Fitting a helical minibinder to a bacterial nuclease

An isoleucine sits in a loop of the target with aspartates close by on either side, a greasy side chain in acidic company. It belongs to a bacterial Phage-Barnase-EndoU-ColicinE5/D-RelE like nuclease 3 domain-containing protein, and the sequence used here may be just one domain of it.

The target sequence is: MAKVSDRYGNQIEITDERWNHIITGHPELKDFHEEVLETIKKGRRRQDTIDDKKYKYIKDFANLPLGYTHLVVVVKLIKNKFVLTAYGIER

The starting design is an 88-residue minibinder: RSNLEKLKELKHDFEDFLQDLEYDEENDEDDEDIDELFEKLMKYAEPIFQRLFDKRDFDEEIKKLIRKIEEIFEKIIRKYERRKRRKR

This is the structural model for those sequences.
Amino acid sequence: MAKVSDRYGNQIEITDERWNHIITGHPELKDFHEEVLETIKKGRRRQDTIDDKKYKYIKDFANLPLGYTHLVVVVKLIKNKFVLTAYGIER
Amino acid sequence: RSNLEKLKELKHDFEDFLQDLEYDEENDEDDEDIDELFEKLMKYAEPIFQRLFDKRDFDEEIKKLIRKIEEIFEKIIRKYERRKRRKR
Repeated sequence: MAKVSDRYGNQIEITDERWNHIITGHPELKDFHEEVLETIKKGRRRQDTIDDKKYKYIKDFANLPLGYTHLVVVVKLIKNKFVLTAYGIER
Repeated sequence: RSNLEKLKELKHDFEDFLQDLEYDEENDEDDEDIDELFEKLMKYAEPIFQRLFDKRDFDEEIKKLIRKIEEIFEKIIRKYERRKRRKR
């Protein structure tokens, strides 16, 4: 279990089970747990177009796998605030 | 934005929705808006696919993304239909 605060005062959790789900779907991110936390801490946040309770945090990093330039961390901000999933993108 | 970038984003939107469904199952949660979110996702996706199919000239990278999206959609449909049966 990890908890991290964003710039807006939300305390957001990543359970070990949720992390395992993330790396099962995105095994290239297995060594990038710290960068996922950093994305929540310092990344830009935007509200999802489809689900207004869902937010995406995005941050650039120099040494991501597979040619990725940014991480996106998907968070639900409801009564419990948690990481739903994460993935890399190339920009 | 390019069609390729739109498809990449759409794939992630489908993956995010699948994760919502899986999270609700694992935690015995009932997200009151899931039916509305499914409808919004379908409405968002439809014009993207219509535009792509109207052009009919797909390169291999686009075809691969479409196949990935279809696989994710099949998983969504299976879980969504199971969810609807449990509501009764």

All structures and changes in binding here come from a computational model that scores predicted interfaces, and none is measured.

That isoleucine is the target's Ile50, and the binder's second helix meets it with Leu37 and Tyr44. The binder's first helix lies across the target's strands, which offer the positive charges of Lys54, Lys56 and Lys76 along with the hydrophobic surfaces of Val74, Phe82, Leu84 and Tyr87. A script picks the mutations, and each mutant is compared with the parent, meaning the best design so far. Only a superior mutant passes its mutations on.

Y44F, in the second helix, is inferior to the parent by the score. The binder's Tyr44 rests against the target's Ile50, and with phenylalanine there the model finds no reliable placement for the binder. Only a hydroxyl has gone, so that group seems to matter, though the packing contact does not explain why.

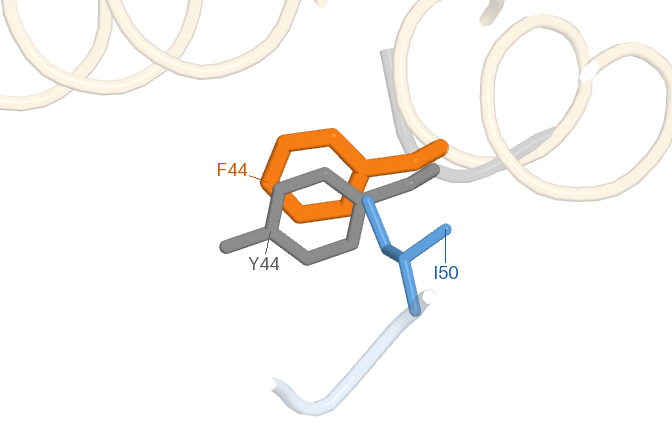
Y44F beside the target's Ile50, with the old side chain in gray, the new one in orange and the target in blue. Each close-up shows one of several predicted models, with close polar atoms joined by dashes; some don't hold up in repeat predictions, and the text doesn't count them.

D20S, in the first helix, is superior by the score and becomes the parent. The binder's Asp20 forms salt bridges with the target's Lys54 and Lys76, but also sits near the target's negative Asp51. Serine only grazes the target's Lys76 and Leu84. Relief from repulsion, or from burying a charge, may outweigh the lost salt bridges.

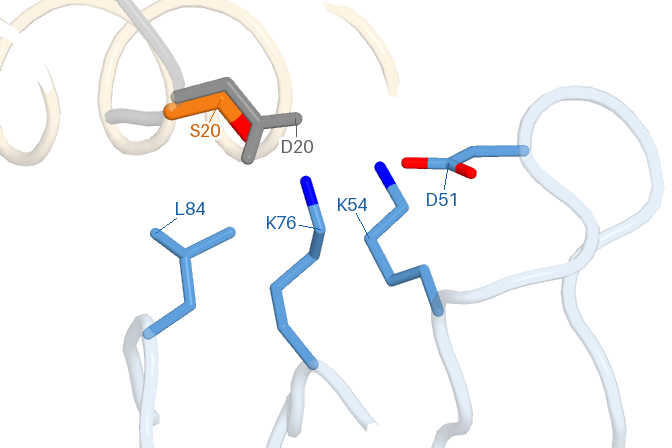
D20S with the target's Asp51, Lys54, Lys76 and Leu84.

Together, F17L, E22P and E29Q give a mutant that scores as inferior. In the parent's first helix, Phe17 brushes the target's Lys54 and Glu22 brushes its His21, while the binder's loop residue Glu29 has no lasting partner. The mutant's position is uncertain. Proline tends to break helices, but this result cannot assign blame to any one mutation.

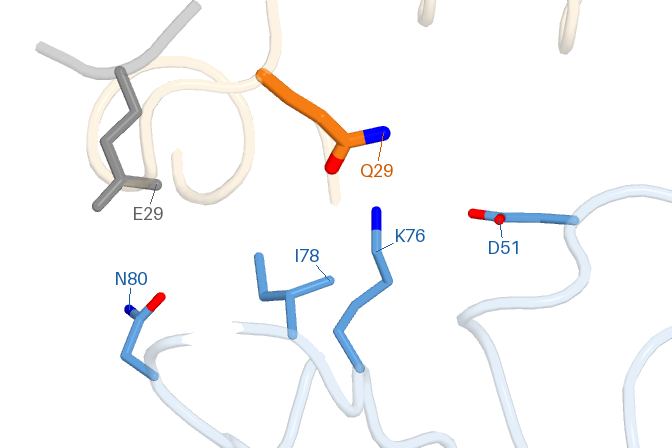
E29Q, laid onto the parent's pose, with the target's Asp51, Lys76, Ile78 and Asn80.

With F17K, the design is far inferior by the score. The binder's Phe17 has only a glancing contact with the target's Lys54, yet replacing it leaves no convincing complex. The ring may support the binder's own fold, and a positive charge would probably be unwelcome so near a target lysine.

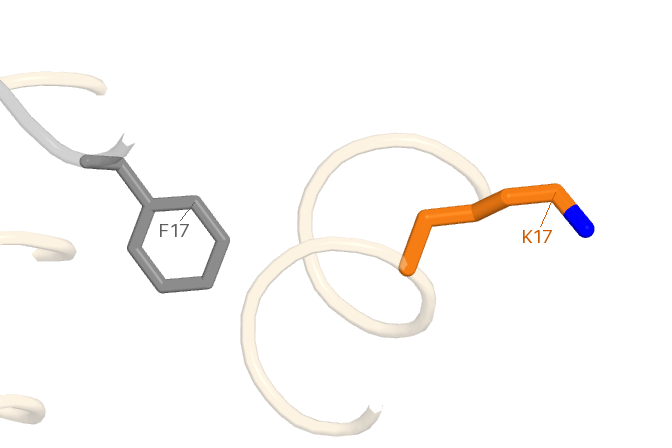
F17K, laid onto the parent's pose, with no target residue close enough to draw.

The score rates K40S, in the second helix, inferior to the parent. Both lysine and serine at this position just skim the target's Ile50, so the contacts do not explain the loss. One possibility is that serine supports the helix less well.

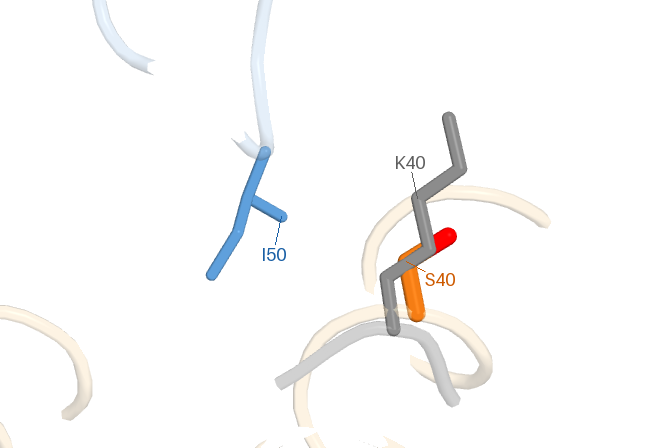
K40S near the target's Ile50.

L41R, one position along, is about level with the parent and is not kept. The binder's Leu41 lightly touches the target's Ile50. Arginine packs against that residue and forms a salt bridge with the target's Asp48, but also brings its charge near the target's Lys54. The attraction and repulsion may cancel.

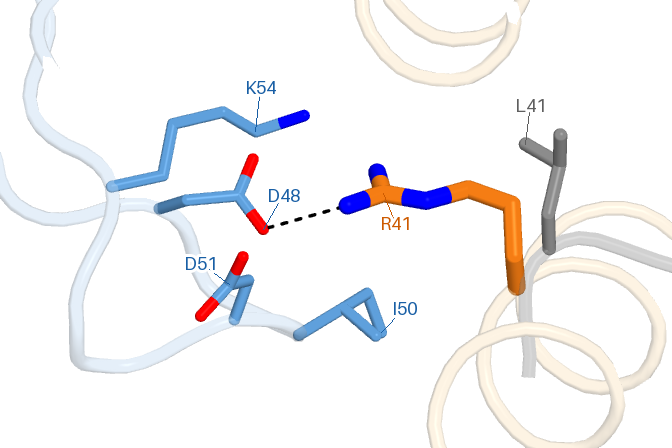
L41R with the target's Asp48, Ile50, Asp51 and Lys54.

H12W, in the first helix, comes out far inferior by the score. The binder's His12 lies against the target's Tyr87, whereas the tryptophan mutant cannot be placed with confidence. A larger ring offers more surface only if it fits, and this spot may lack the room.

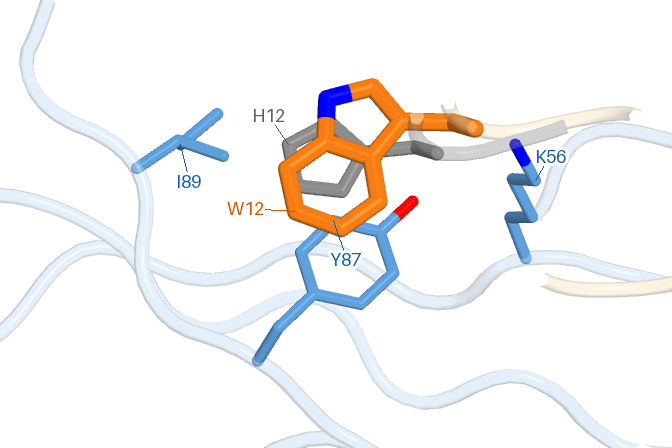
H12W with the target's Lys56, Tyr87 and Ile89.

On its own, F17L is inferior by the score. The faint contact with the target's Lys54 disappears, and leucine makes no steady replacement. Since leucine costs less than lysine does, the position seems to prefer a hydrophobic side chain, with phenylalanine perhaps filling the space better.

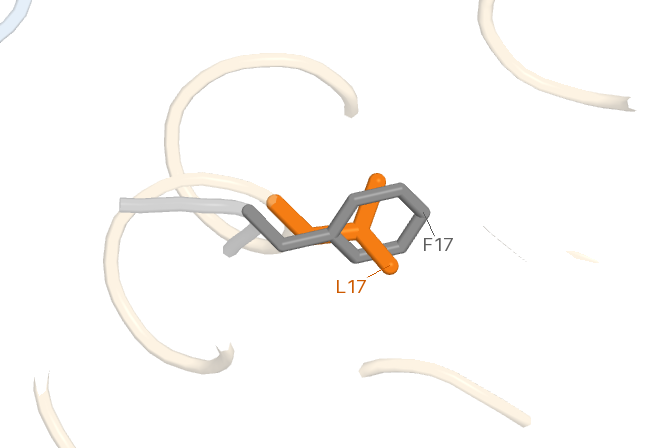
F17L, with no target residue near enough to be shown.

Y23T, in the first helix, yields a far inferior score. The parent's Tyr23 packs against the target's Arg18 and Phe82, and the mutant has no dependable pose. Threonine is probably too short to reach those partners, and its branched shape is less suited to a helix.

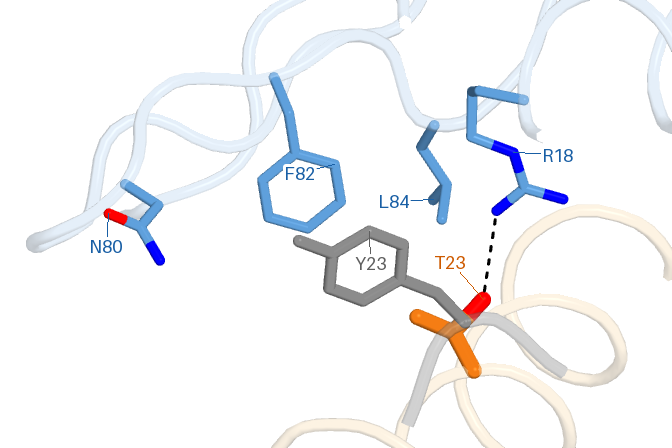
Y23T with the target's Arg18, Asn80, Phe82 and Leu84.

E26A leaves the score essentially unchanged, so the parent stays. Glu26, late in the binder's first helix, makes a hydrogen bond to the target's His21, while alanine has no stable contact. The bond appears to add little, as often happens when water can satisfy the same groups.

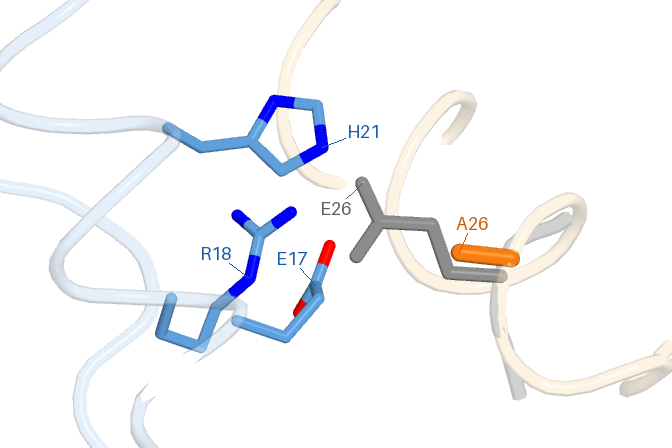
E26A with the target's Glu17, Arg18 and His21.

The combination of F17W, S20W and K40F is far inferior by the score. In the parent, these positions make only light contact with the target: Phe17 with Lys54, Ser20 with Lys76 and Leu84, and Lys40 with Ile50. With bulky rings at all of them, the model settles on no trustworthy arrangement. Crowding is plausible, but the individual effects cannot be separated.

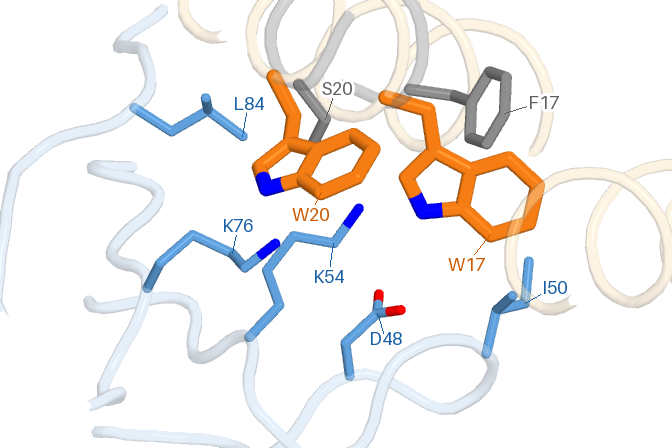
S20W and F17W, laid onto the parent's pose, with the target's Asp48, Ile50, Lys54, Lys76 and Leu84.

E29Q alone is on a par with the parent and is not carried forward. Neither side chain at this loop position holds a contact with the target. Looking back, F17L could account for the lower score of the proline-containing mutant, while its uncertain pose may stem from E22P or from the combination.

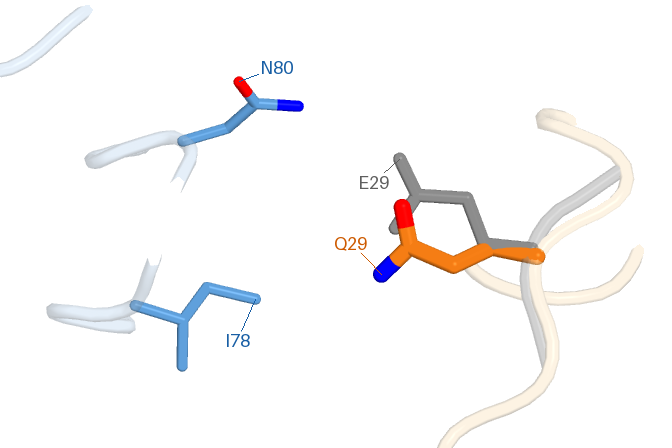
E29Q with the target's Ile78 and Asn80.

A mutant carrying S20Q, L37I and I48T is superior by the score, and all three mutations enter the parent. Where Ser20 hardly reaches the target's Lys76 and Leu84, Gln20 packs against both and hydrogen bonds to the lysine. In the binder's second helix, Ile37 leans on the target's Asp51 just as leucine does, and position 48 has no steady target contact before or after. Glutamine offers reach without aspartate's charge or tryptophan's bulk, which is an appealing explanation, but it is not tested alone.

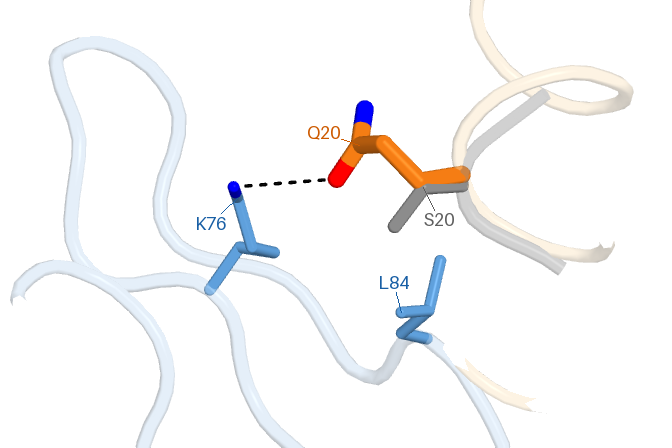
S20Q with the target's Lys76 and Leu84.

By the score, Y23Q is far inferior to this new parent. The binder's Tyr23 now hydrogen bonds to the target's Asn80 while resting on its Phe82, and glutamine leaves the complex poorly defined. Glutamine and threonine can both form hydrogen bonds, so their shared failure suggests that the aromatic ring is what they lack.

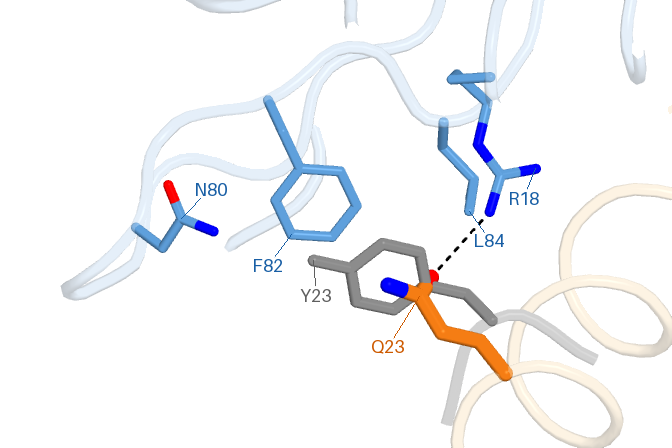
Y23Q with the target's Arg18, Asn80, Phe82 and Leu84.

D13E, in the first helix, scores as superior and is kept. The binder's Asp13 forms a salt bridge with the target's Lys56, close to the like charge of the target's Asp48. Glutamate retains both neighbors, adds a salt bridge to the target's Lys54 and packs against its Ile50. The binder's Lys40 also settles onto that isoleucine. An extra methylene seems to let the same charge reach more of the lysine patch.

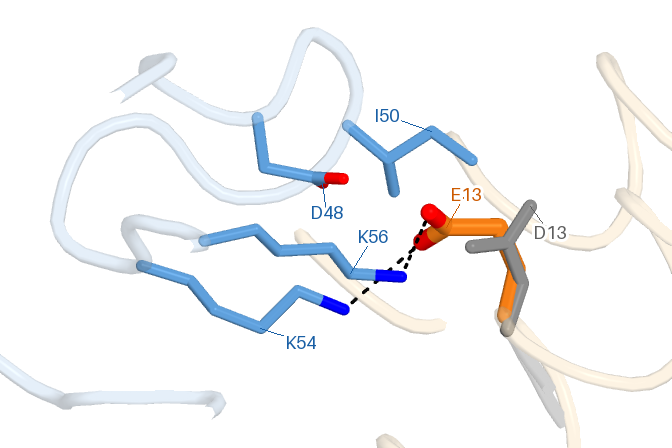
D13E with the target's Asp48, Ile50, Lys54 and Lys56.

Q19L, D30Y and I72L together are inferior by the score. In the first helix, Leu19 preserves the packing of Gln19 against the target's Leu84 and Thr85, but loses its hydrogen bond to the target's Arg18. Binder positions 30, in a loop, and 72, in the third helix, have no steady target contact in either form. Elsewhere, the binder's Gln20 leaves the target's Leu84 as the binder's Asp16 meets it, the binder's Glu26 loses its bond to the target's His21, and the binder's Asp31 nears the target's negative Asp51. The lost hydrogen bonds may contribute, though no single mutation can be blamed.

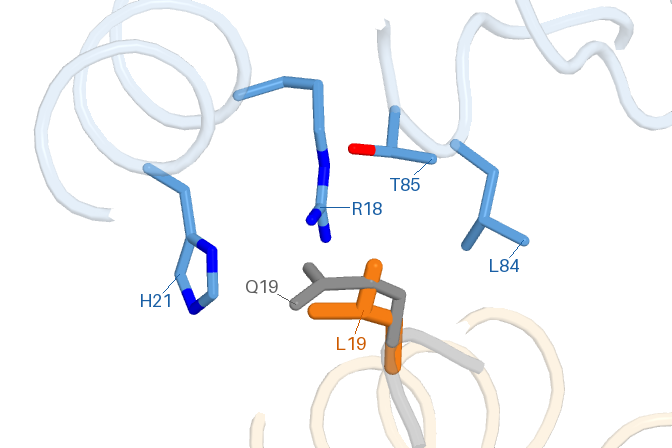
Q19L with the target's Arg18, His21, Leu84 and Thr85.

D31E, in the loop after the first helix, roughly ties with the parent, which stays in place. The binder's Asp31 has a salt bridge to the target's Lys76, whereas glutamate merely brushes the target's Lys53, Lys76 and Ile78. A salt bridge from a potentially mobile loop may be worth little.

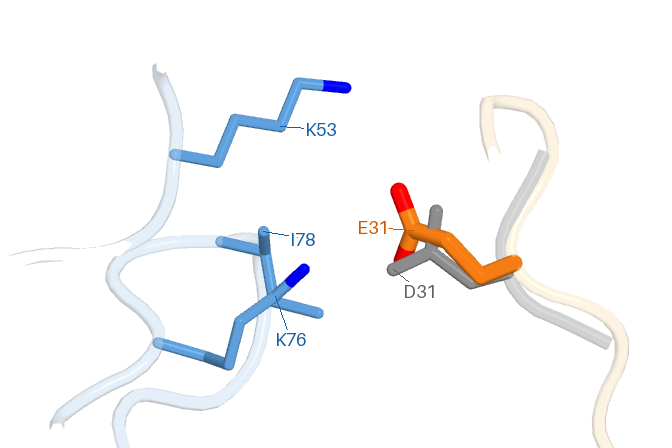
D31E with the target's Lys53, Lys76 and Ile78.

The best design overall is therefore the parent produced by D13E. It differs from the start by D13E, D20Q (by way of serine), L37I and I48T. It is far superior to the starting design by the score, and its interface is predicted with confidence.

Its sequence is: RSNLEKLKELKHEFEDFLQQLEYDEENDEDDEDIDEIFEKLMKYAEPTFQRLFDKRDFDEEIKKLIRKIEEIFEKIIRKYERRKRRKR

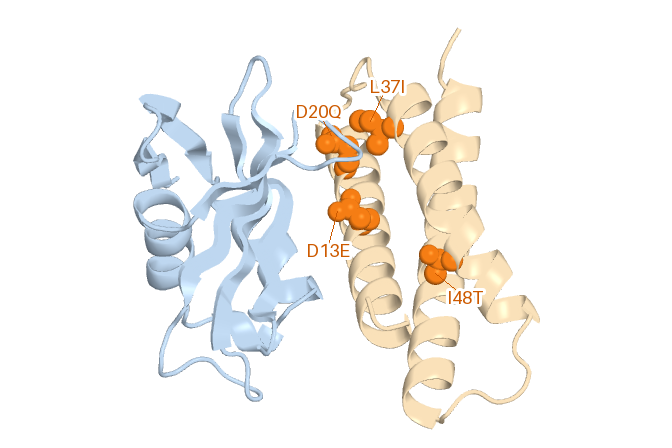
The whole final complex, with the target in pale blue, the binder in pale orange and the side chains that differ from the start as orange spheres.

Against this target, the predictions favor a first helix that combines well-placed acids, neutral polar groups and rings. The binder's Glu13 and Asp16 pair with the target's Lys54 and Lys56, with the longer acid preferred at position 13. Binder position 20 does better without a negative charge, and the best design uses glutamine there to meet the target's Lys76 and Leu84. The binder's Gln19 packs on the strands while bonding to the target's Arg18. On either side of this polar center, the predictions favor His12 against the target's Tyr87 and Tyr23 against its Phe82, with the binder's Phe17 retained despite its slight contact.

On the second helix, the favored arrangement gathers Lys40, Leu41 and Tyr44 around the target's Ile50, with the tyrosine's hydroxyl intact and the binder's Ile37 against the target's Asp51. The polar contacts of binder positions 26 and 31 appear dispensable. For predicted binding, the changes to avoid are removing the ring at binder position 23, enlarging 12 to tryptophan, putting lysine or leucine at 17, shortening 40 to serine, and loading 17, 20 and 40 with bulky rings at once.